Student: The target is a UmuC domain-containing protein from Gammaproteobacteria: MFAIVDVNSFYASCEKAFRPDLRDAPVVVLSNNDGCIIARSKEAKALGIRMGVPWFQVKKKNFPIKVNVLSSNYALYADMSNRVMTVLGTLAPRLEVYSIDEAFMDVSGVECSTDYEAFGQQVRSEVRAATGLTVGVGPTKTLAKSAQWSSKEWPQFMVRRLNRFF

The starting binder is a nanobody, numbered sequentially along its chain: QVQLQESGGGLVQPGGSLRLSCAASGSIYRIGDMGWYRQAPGKQREQVATIDSYGDTEYADSVKGRFTISRDNAKNTVYLQMNSLKPEDTAVYYCNALAFINRVILISSWGQGTQVTVSS

Folding the sequences together gives this model.
Amino acid sequence: MFAIVDVNSFYASCEKAFRPDLRDAPVVVLSNNDGCIIARSKEAKALGIRMGVPWFQVKKKNFPIKVNVLSSNYALYADMSNRVMTVLGTLAPRLEVYSIDEAFMDVSGVECSTDYEAFGQQVRSEVRAATGLTVGVGPTKTLAKSAQWSSKEWPQFMVRRLNRFF
Amino acid sequence: QVQLQESGGGLVQPGGSLRLSCAASGSIYRIGDMGWYRQAPGKQREQVATIDSYGDTEYADSVKGRFTISRDNAKNTVYLQMNSLKPEDTAVYYCNALAFINRVILISSWGQGTQVTVSS
């Protein structure tokens, strides 16, 4: 059995990680190939900034606060991803890295002896302590698709909905 | 390289329906967000609907309740079911995908567009 772990707003969160001035600021990250928004912080989402549009079109709107606009820095993102995956690897016997911001953890040993919600909180706490990044933890897409979920297996999380609890 | 091919556009009467399809191909590790955008002559391109890899959707207010986005991850294809079409829906409809070309790099790719015309 596997849990999905994803890093919340990964590219934007990486850009904030060592920038105290950006901690609570709206941040957008642009594609290097066409200048379209490929990531947005929660503050930018709250301003109504949409994914996939060229920043040039969006900047014509008057926002009540400054929006911080950054080009993609993949060296930073790869480094931060490695740090996250290293932490996850210490928390489970097997880790399957799916992408820079997403991995599957083998939780078979956890399910025999512990509360899955408490495990998810441990993962979040450990990653936050080591990297400053926030992750979502939830059931695999296979478990969610099978609709075989029961009260004993996982809390009613989809990966995206874990952001609402933190 | 990631290539997107739209299909399903055409001429339809007001109140009618169309279904757009967009298939992604090329050097793709995986597809993230996919979406439909439209541009009428003399106007800026606007978001119509988006869907992420988990199936969560977002719609423009002008199309809520009339349009439905869906995807088939096995085929790397996104669909837009357009019902109750109005003349103001007339535009070129573009598909967009955010695609990982490897485990690290996410790129934005656009289709060539398909014309939708709603007129009597």

Tutor: All the structures and outcomes here are computed predictions, with no experimental measurement behind them.

Student: Might you tell me whether I105L makes the nanobody a weaker binder?

Tutor: Yes, it is predicted to be weaker, so the starting design remains our baseline. Ile105, in the binder's CDR3 loop, rests against the target's Tyr74. With leucine, the binder has no reliable modelled placement, so contacts cannot explain why such a modest swap hurts.

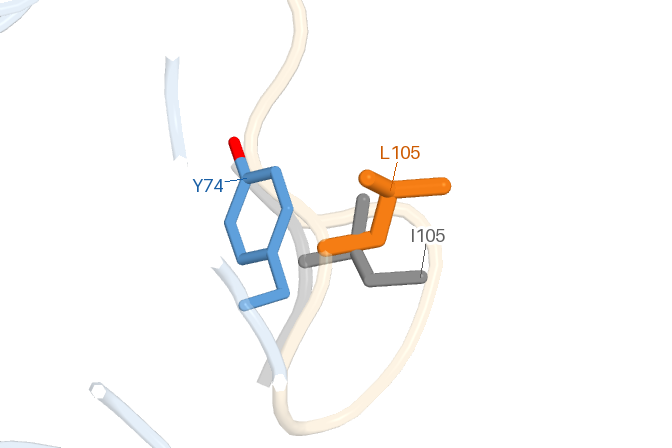
I105L beside target Tyr74, with the old side chain gray, the new one orange and target residues blue. Here and below, any dashes link polar atoms that lie close in one sampled model; the text follows the consensus of the predictions, so the two can differ.

Student: Is D52H+Y59L expected to enhance affinity or reduce it?

Tutor: It is expected to reduce it. In the binder's CDR2, Asp52 has no consistent target contact and Tyr59 only grazes the target's Arg50. The variant's binding position is uncertain, and neither swap can be singled out. Both are dropped.

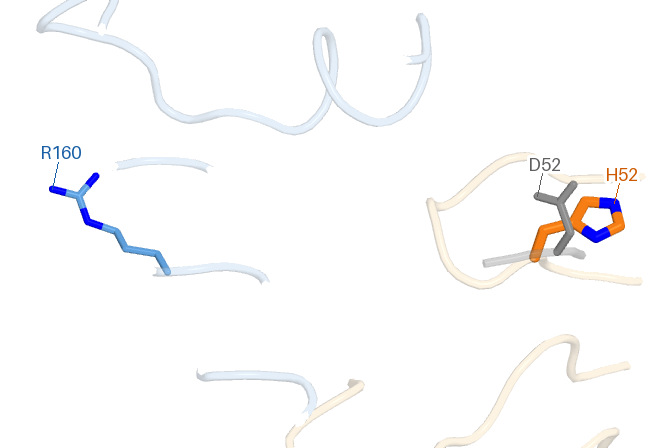
D52H, shown with target Arg160.

Student: Is the interaction likely to be reinforced by Y29F+D52W?

Tutor: No, likely undermined, and the baseline stays. Tyr29 in CDR1 hydrogen-bonds to the backbone of the target's Tyr98. Phenylalanine lacks tyrosine's hydroxyl, while tryptophan adds bulk at binder position 52. Either might matter, but there is no dependable model of this complex to inspect.

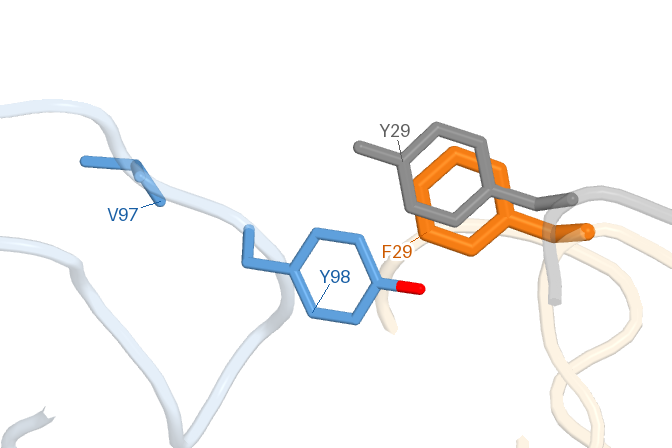
Y29F with target Val97 and Tyr98.

Student: Say what Y29D+S53P does to the interaction.

Tutor: It loosens the predicted interaction and is set aside. Aspartate may be too short to replace binder Tyr29 against the target's Tyr98. Binder Ser53 has no regular partner, though proline could restrict its loop. These remain guesses, since the variant cannot be placed with confidence.

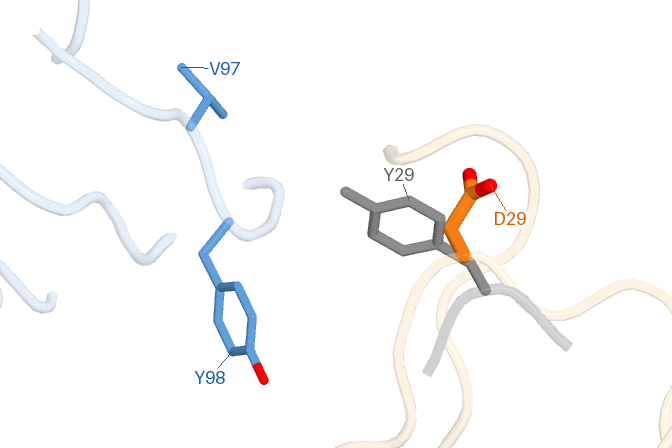
Y29D with target Val97 and Tyr98.

Student: I wonder whether D56G+L106K makes it a weaker binder.

Tutor: Not weaker; far stronger in the prediction, and it becomes the baseline. Binder Leu106 lies against the target's Tyr11 and Ile38, with a backbone hydrogen bond to Tyr74. Lys106 keeps that packing, plausibly through its long carbon stem, while its backbone now bonds to Tyr11. It also hydrogen-bonds to the backbone of Ile38.

The binder shifts, bringing its Arg30, Tyr54 and Leu98 against the target's Ser99, Ile4 and Met51 respectively, and giving up framework contacts with target Gln57. Binder position 56 makes no lasting contact before or after, but glycine could help by removing a negative charge or freeing the loop, so the credit belongs to the pair.

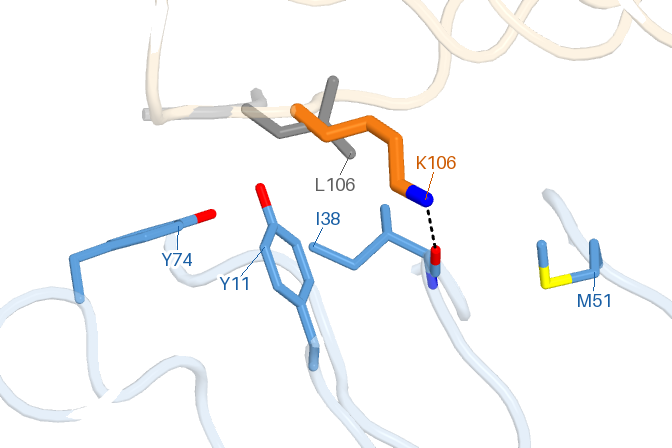
L106K among target Tyr11, Ile38, Met51 and Tyr74.

Student: Should we expect S53F+Y54D to raise or lower affinity?

Tutor: Expect it to fall sharply, so neither swap is kept. Binder Tyr54 touches the target's Ile4 and hydrogen-bonds to Glu102. Asp54 instead puts a negative charge near the target's Asp6 and Glu102, which suggests repulsion. Binder Phe53 only brushes target Trp149, and the binder changes position.

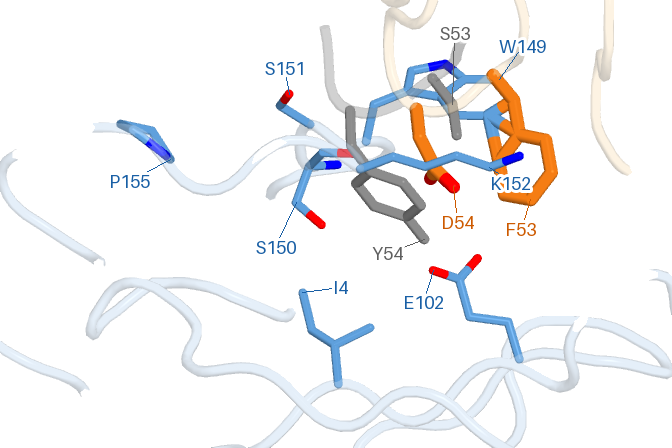
S53F+Y54D with target residues including Ile4, Glu102 and Trp149.

Student: Is D33G+I105M likely to reinforce binding?

Tutor: No, it likely undermines it severely, and the baseline stands. Binder Asp33 makes only glancing contact with target Met51, while binder Ile105 sits against target Tyr74. No trustworthy arrangement emerges for the variant, leaving the size of the loss unexplained.

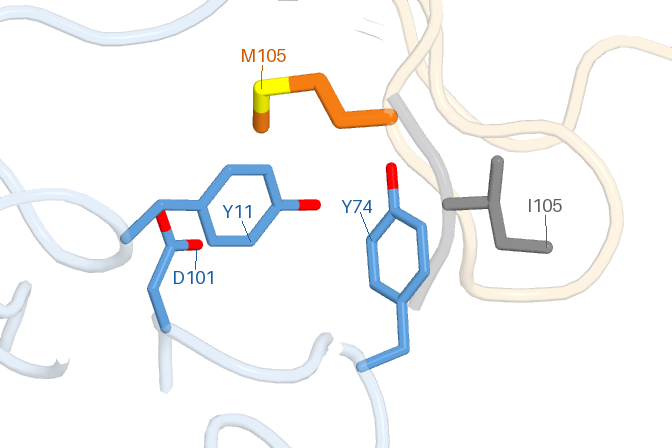
I105M laid onto the earlier design's pose, with target Tyr11, Tyr74 and Asp101.

Student: Tell me what G32R does to the interaction.

Tutor: It tightens the modelled interaction and joins the baseline. Gly32 in CDR1 has no stable contact, whereas arginine forms salt bridges with the target's Asp6, Asp101 and Glu102, and also lies against Glu102. A long, positive side chain appears well suited to this acidic cluster. Binder Arg30 loses its own bridge to Asp101 and its contacts with target Ser99, yet this single swap is a net gain.

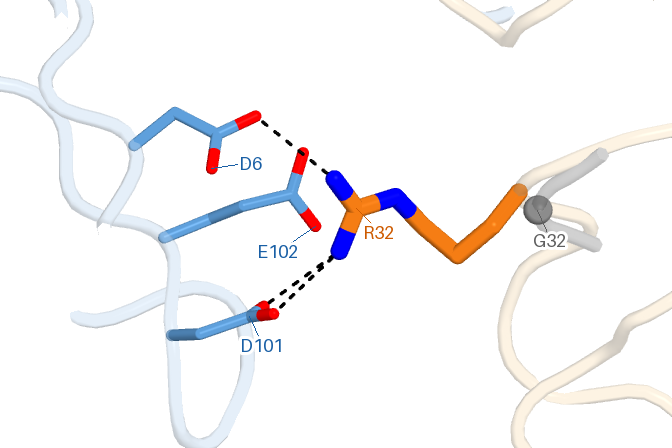
G32R with target Asp6, Asp101 and Glu102.

Student: Could you tell me if F100Y+V104P weakens the binder?

Tutor: It is predicted to be stronger, in fact, and both swaps enter the baseline. Binder Phe100 contacts the target's Ser99 and Ile100. Tyr100 nestles against the target's Tyr11, Ile100 and Asp101, and hydrogen-bonds to Asp101, presumably through its added hydroxyl.

Binder Pro104 keeps valine's backbone bond to target Tyr11 and its packing with Tyr74, though not with Ile100, and may stiffen CDR3. The binder shifts, and its Tyr29 and Arg103 lose their hydrogen bonds to the target's backbone. Neither swap can claim the gain alone.

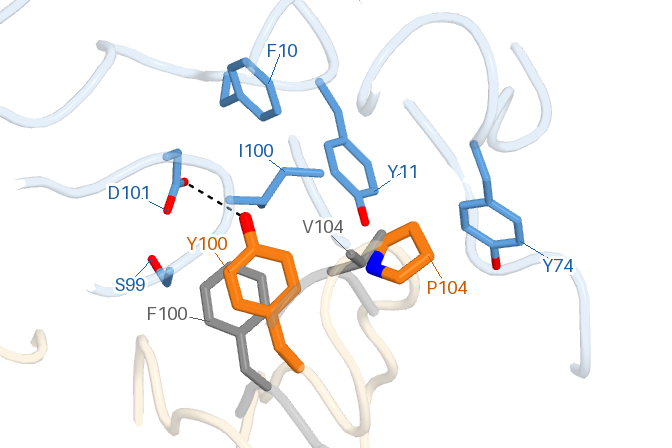
F100Y+V104P with target Tyr11, Tyr74, Ser99, Ile100 and Asp101.

Student: Is G56D+K106L expected to be affinity-enhancing or affinity-reducing?

Tutor: Expected to be strongly reducing, so Gly56 and Lys106 stay. This reverses the earlier pair. Binder Leu106 still meets the target's Tyr11 and Ile38, but trades its hydrogen bonds to them for one to Tyr74. Binder Asp56 again finds no steady partner. Meanwhile binder Arg32 loses its bridges to target Asp6 and Asp101, suggesting that the damage spreads beyond the swapped positions.

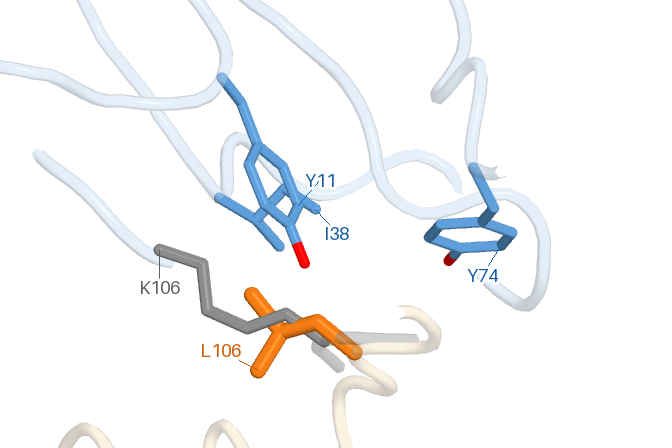
K106L with target Tyr11, Ile38 and Tyr74.

Student: Is Y100K+R103L likely to strengthen the interaction?

Tutor: No, it is likely to weaken it greatly, and the baseline is unchanged. The binder loses the Tyr100 ring that fits against the target's Tyr11, Ile100 and Asp101, along with Arg103, which only skims the surface. The variant has no convincing placement, so the cause is unclear, but a lysine near acidic residues is evidently no guarantee of improvement.

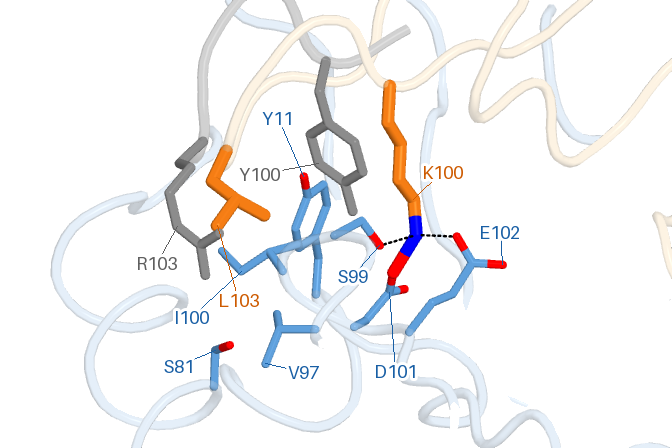
Y100K+R103L with target residues including Tyr11, Ser81, Ile100 and Asp101.

Student: What does R30K+P104Y do to the interaction?

Tutor: It loosens it in the prediction and is dropped. Binder Lys30 retains arginine's contact with target Tyr98 and its salt bridge to Glu102, but loses Ser99. Binder Tyr104 keeps the backbone bond to target Tyr11 while leaning on Ala78 and Ile100 instead of Tyr74. Either change in packing could be responsible.

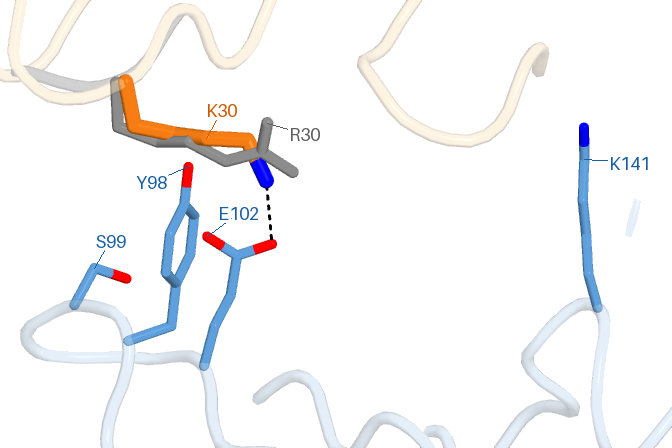
R30K with target Tyr98, Ser99, Glu102 and Lys141.

Student: I wonder if Y54R+I105L gives a weaker binder.

Tutor: Yes, a weaker one as modelled, so we keep the baseline. Binder Arg54 gains a salt bridge to target Asp6 but gives up tyrosine's contacts with Ile4 and Glu102. Binder Leu105 still touches target Tyr74. Since I105L alone is unfavorable in the first trial, arginine need not bear the blame.

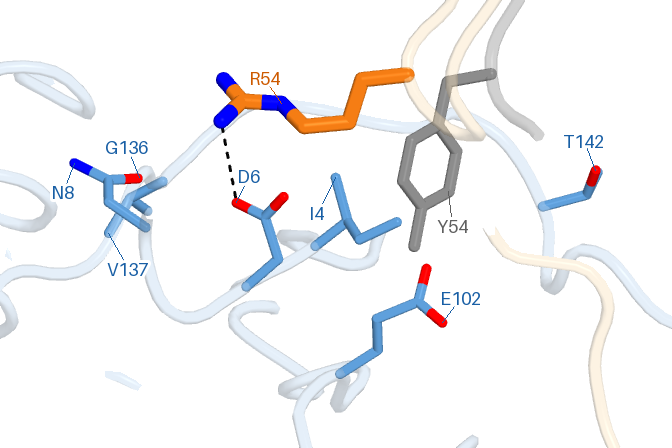
Y54R with target residues including Ile4, Asp6 and Glu102.

Student: Would you expect R30K+Y54E to enhance or reduce affinity?

Tutor: A large reduction is expected, and the pair is discarded. Binder Glu54 bridges to the target's Arg161 but sits near Asp6 and Glu102, probably meeting the same repulsion as aspartate. The binder also loses the salt bridges from position 30 to target Glu102 and from Arg32 to target Asp6, plus Tyr100's hydrogen bond to target Asp101.

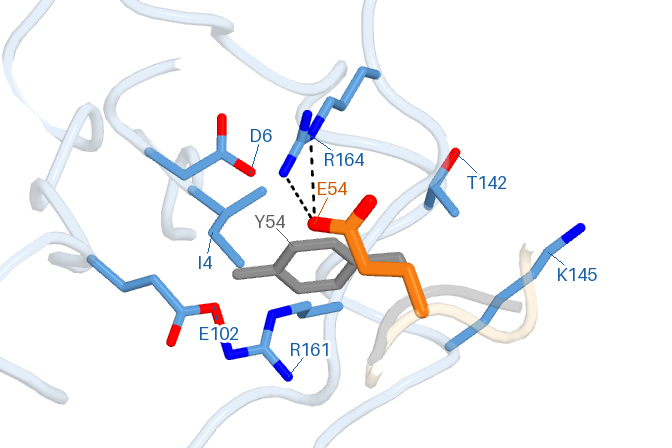
Y54E with target residues including Ile4, Asp6, Glu102 and Arg161.

Student: Is binding likely to be reinforced by G55E?

Tutor: No, likely left about as it is, so the baseline keeps Gly55. Neither residue makes a persistent target contact at this CDR2 position, which may be why an acid is tolerated right beside position 54.

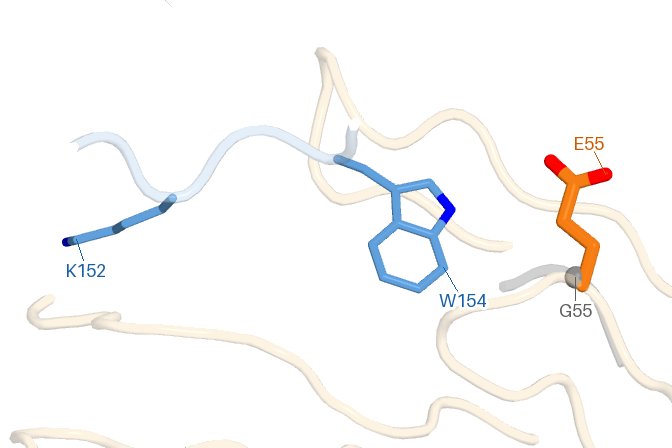
G55E with target Lys152 and Trp154.

Student: Say how Y54R+I107D affects the interaction.

Tutor: It loosens the computed interaction and is not carried forward. Binder Arg54 again exchanges tyrosine's contacts for a bridge to target Asp6, here also touching Phe166. Binder Ile107 scarcely reaches the target's Asn33 and Ile38. Asp107 hydrogen-bonds to the target's Ser31 and Asn33, but approaches the negative Asp34. The new polar contacts apparently fail to offset the costs.

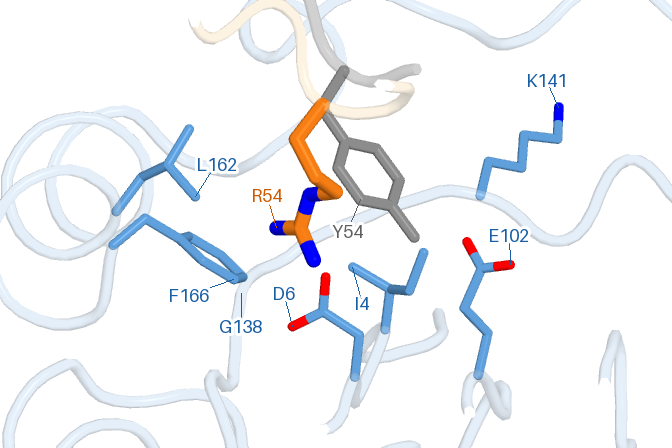
Y54R with target residues including Ile4, Asp6, Glu102 and Phe166.

Student: Might I105E+S108V make this a weaker binder?

Tutor: Not weaker, just about equivalent in the prediction, so the baseline holds. Binder Glu105 lies against target Tyr74 as isoleucine does, perhaps using its carbon stem. Binder Val108 keeps serine's contact with target Cys36 but loses the packing and hydrogen bond with Gly52, while binder Tyr100 gains contact with target Ser99. The swaps may each be harmless, or they may cancel.

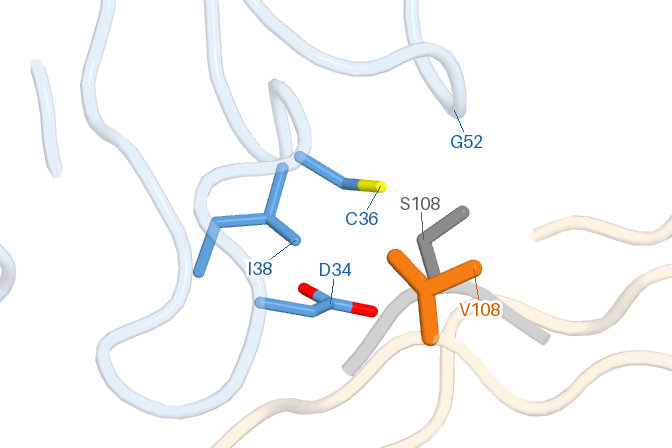
S108V with target Asp34, Cys36, Ile38 and Gly52.

Student: Is R30M+G55D expected to increase or decrease affinity?

Tutor: It is expected to decrease it, so neither swap stays. Binder Met30 preserves the packing with the target's Tyr98 and Ser99 but, being neutral, cannot form a salt bridge to Glu102. Binder Asp55 has no settled contact. As the binder shifts, its Arg32 loses target Asp6 and its Tyr54 loses target Ile4. A less positive binder plausibly suits the acidic cluster less well.

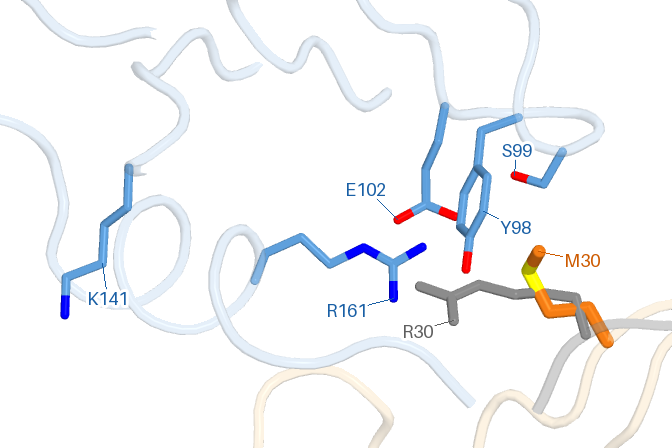
R30M with target residues including Tyr98, Ser99 and Glu102.

Student: Which design comes out best overall?

Tutor: The one carrying G32R+D56G+F100Y+V104P+L106K, which has a confidently modelled interface and is predicted to bind far better than the start: QVQLQESGGGLVQPGGSLRLSCAASGSIYRIRDMGWYRQAPGKQREQVATIDSYGGTEYADSVKGRFTISRDNAKNTVYLQMNSLKPEDTAVYYCNALAYINRPIKISSWGQGTQVTVSS

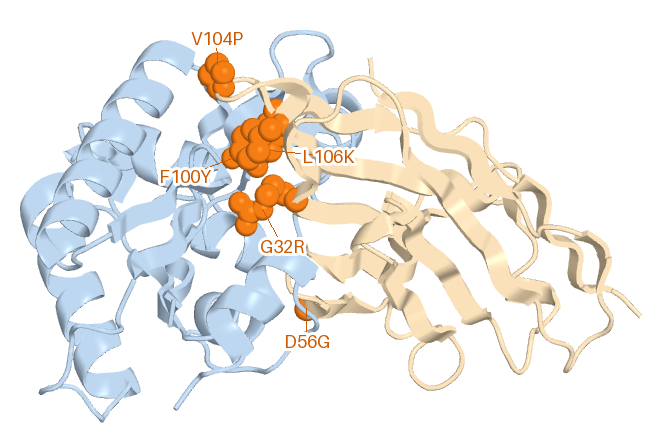
The whole final complex, with the target pale blue, the binder pale orange and side chains that differ from the start as orange spheres.

Student: So what does this target want from a binder?

Tutor: The predictions favor positive charges and hydrogen-bond donors facing the target's Asp6, Asp101 and Glu102. Binder Arg32 has the clearest support, because its gain comes from a single swap. Arg30 adds another salt bridge, while the binder's Tyr54 and Tyr100 each combine ring packing with a hydrogen bond to an acid.

Around the target's Tyr11, Ile38 and Tyr74, they favor a CDR3 with compact Pro104, a side chain at 105 that packs as isoleucine does, and Lys106, which both packs and hydrogen-bonds. The gains here come in pairs, Pro104 with Tyr100 and Lys106 with Gly56. Elsewhere, binder Glu58 pairs with the target's basic Arg40, Lys45 and Arg50, and the binder's Tyr37, Ser108 and Trp110 hold the target stretch from Met51 to Val53.

The predictions argue against acids at binder position 54, and more tentatively against replacing Arg30, Tyr54 or Tyr100 at all, even with a positive residue. Leucine at 105 is also disfavored, although the contacts do not say why.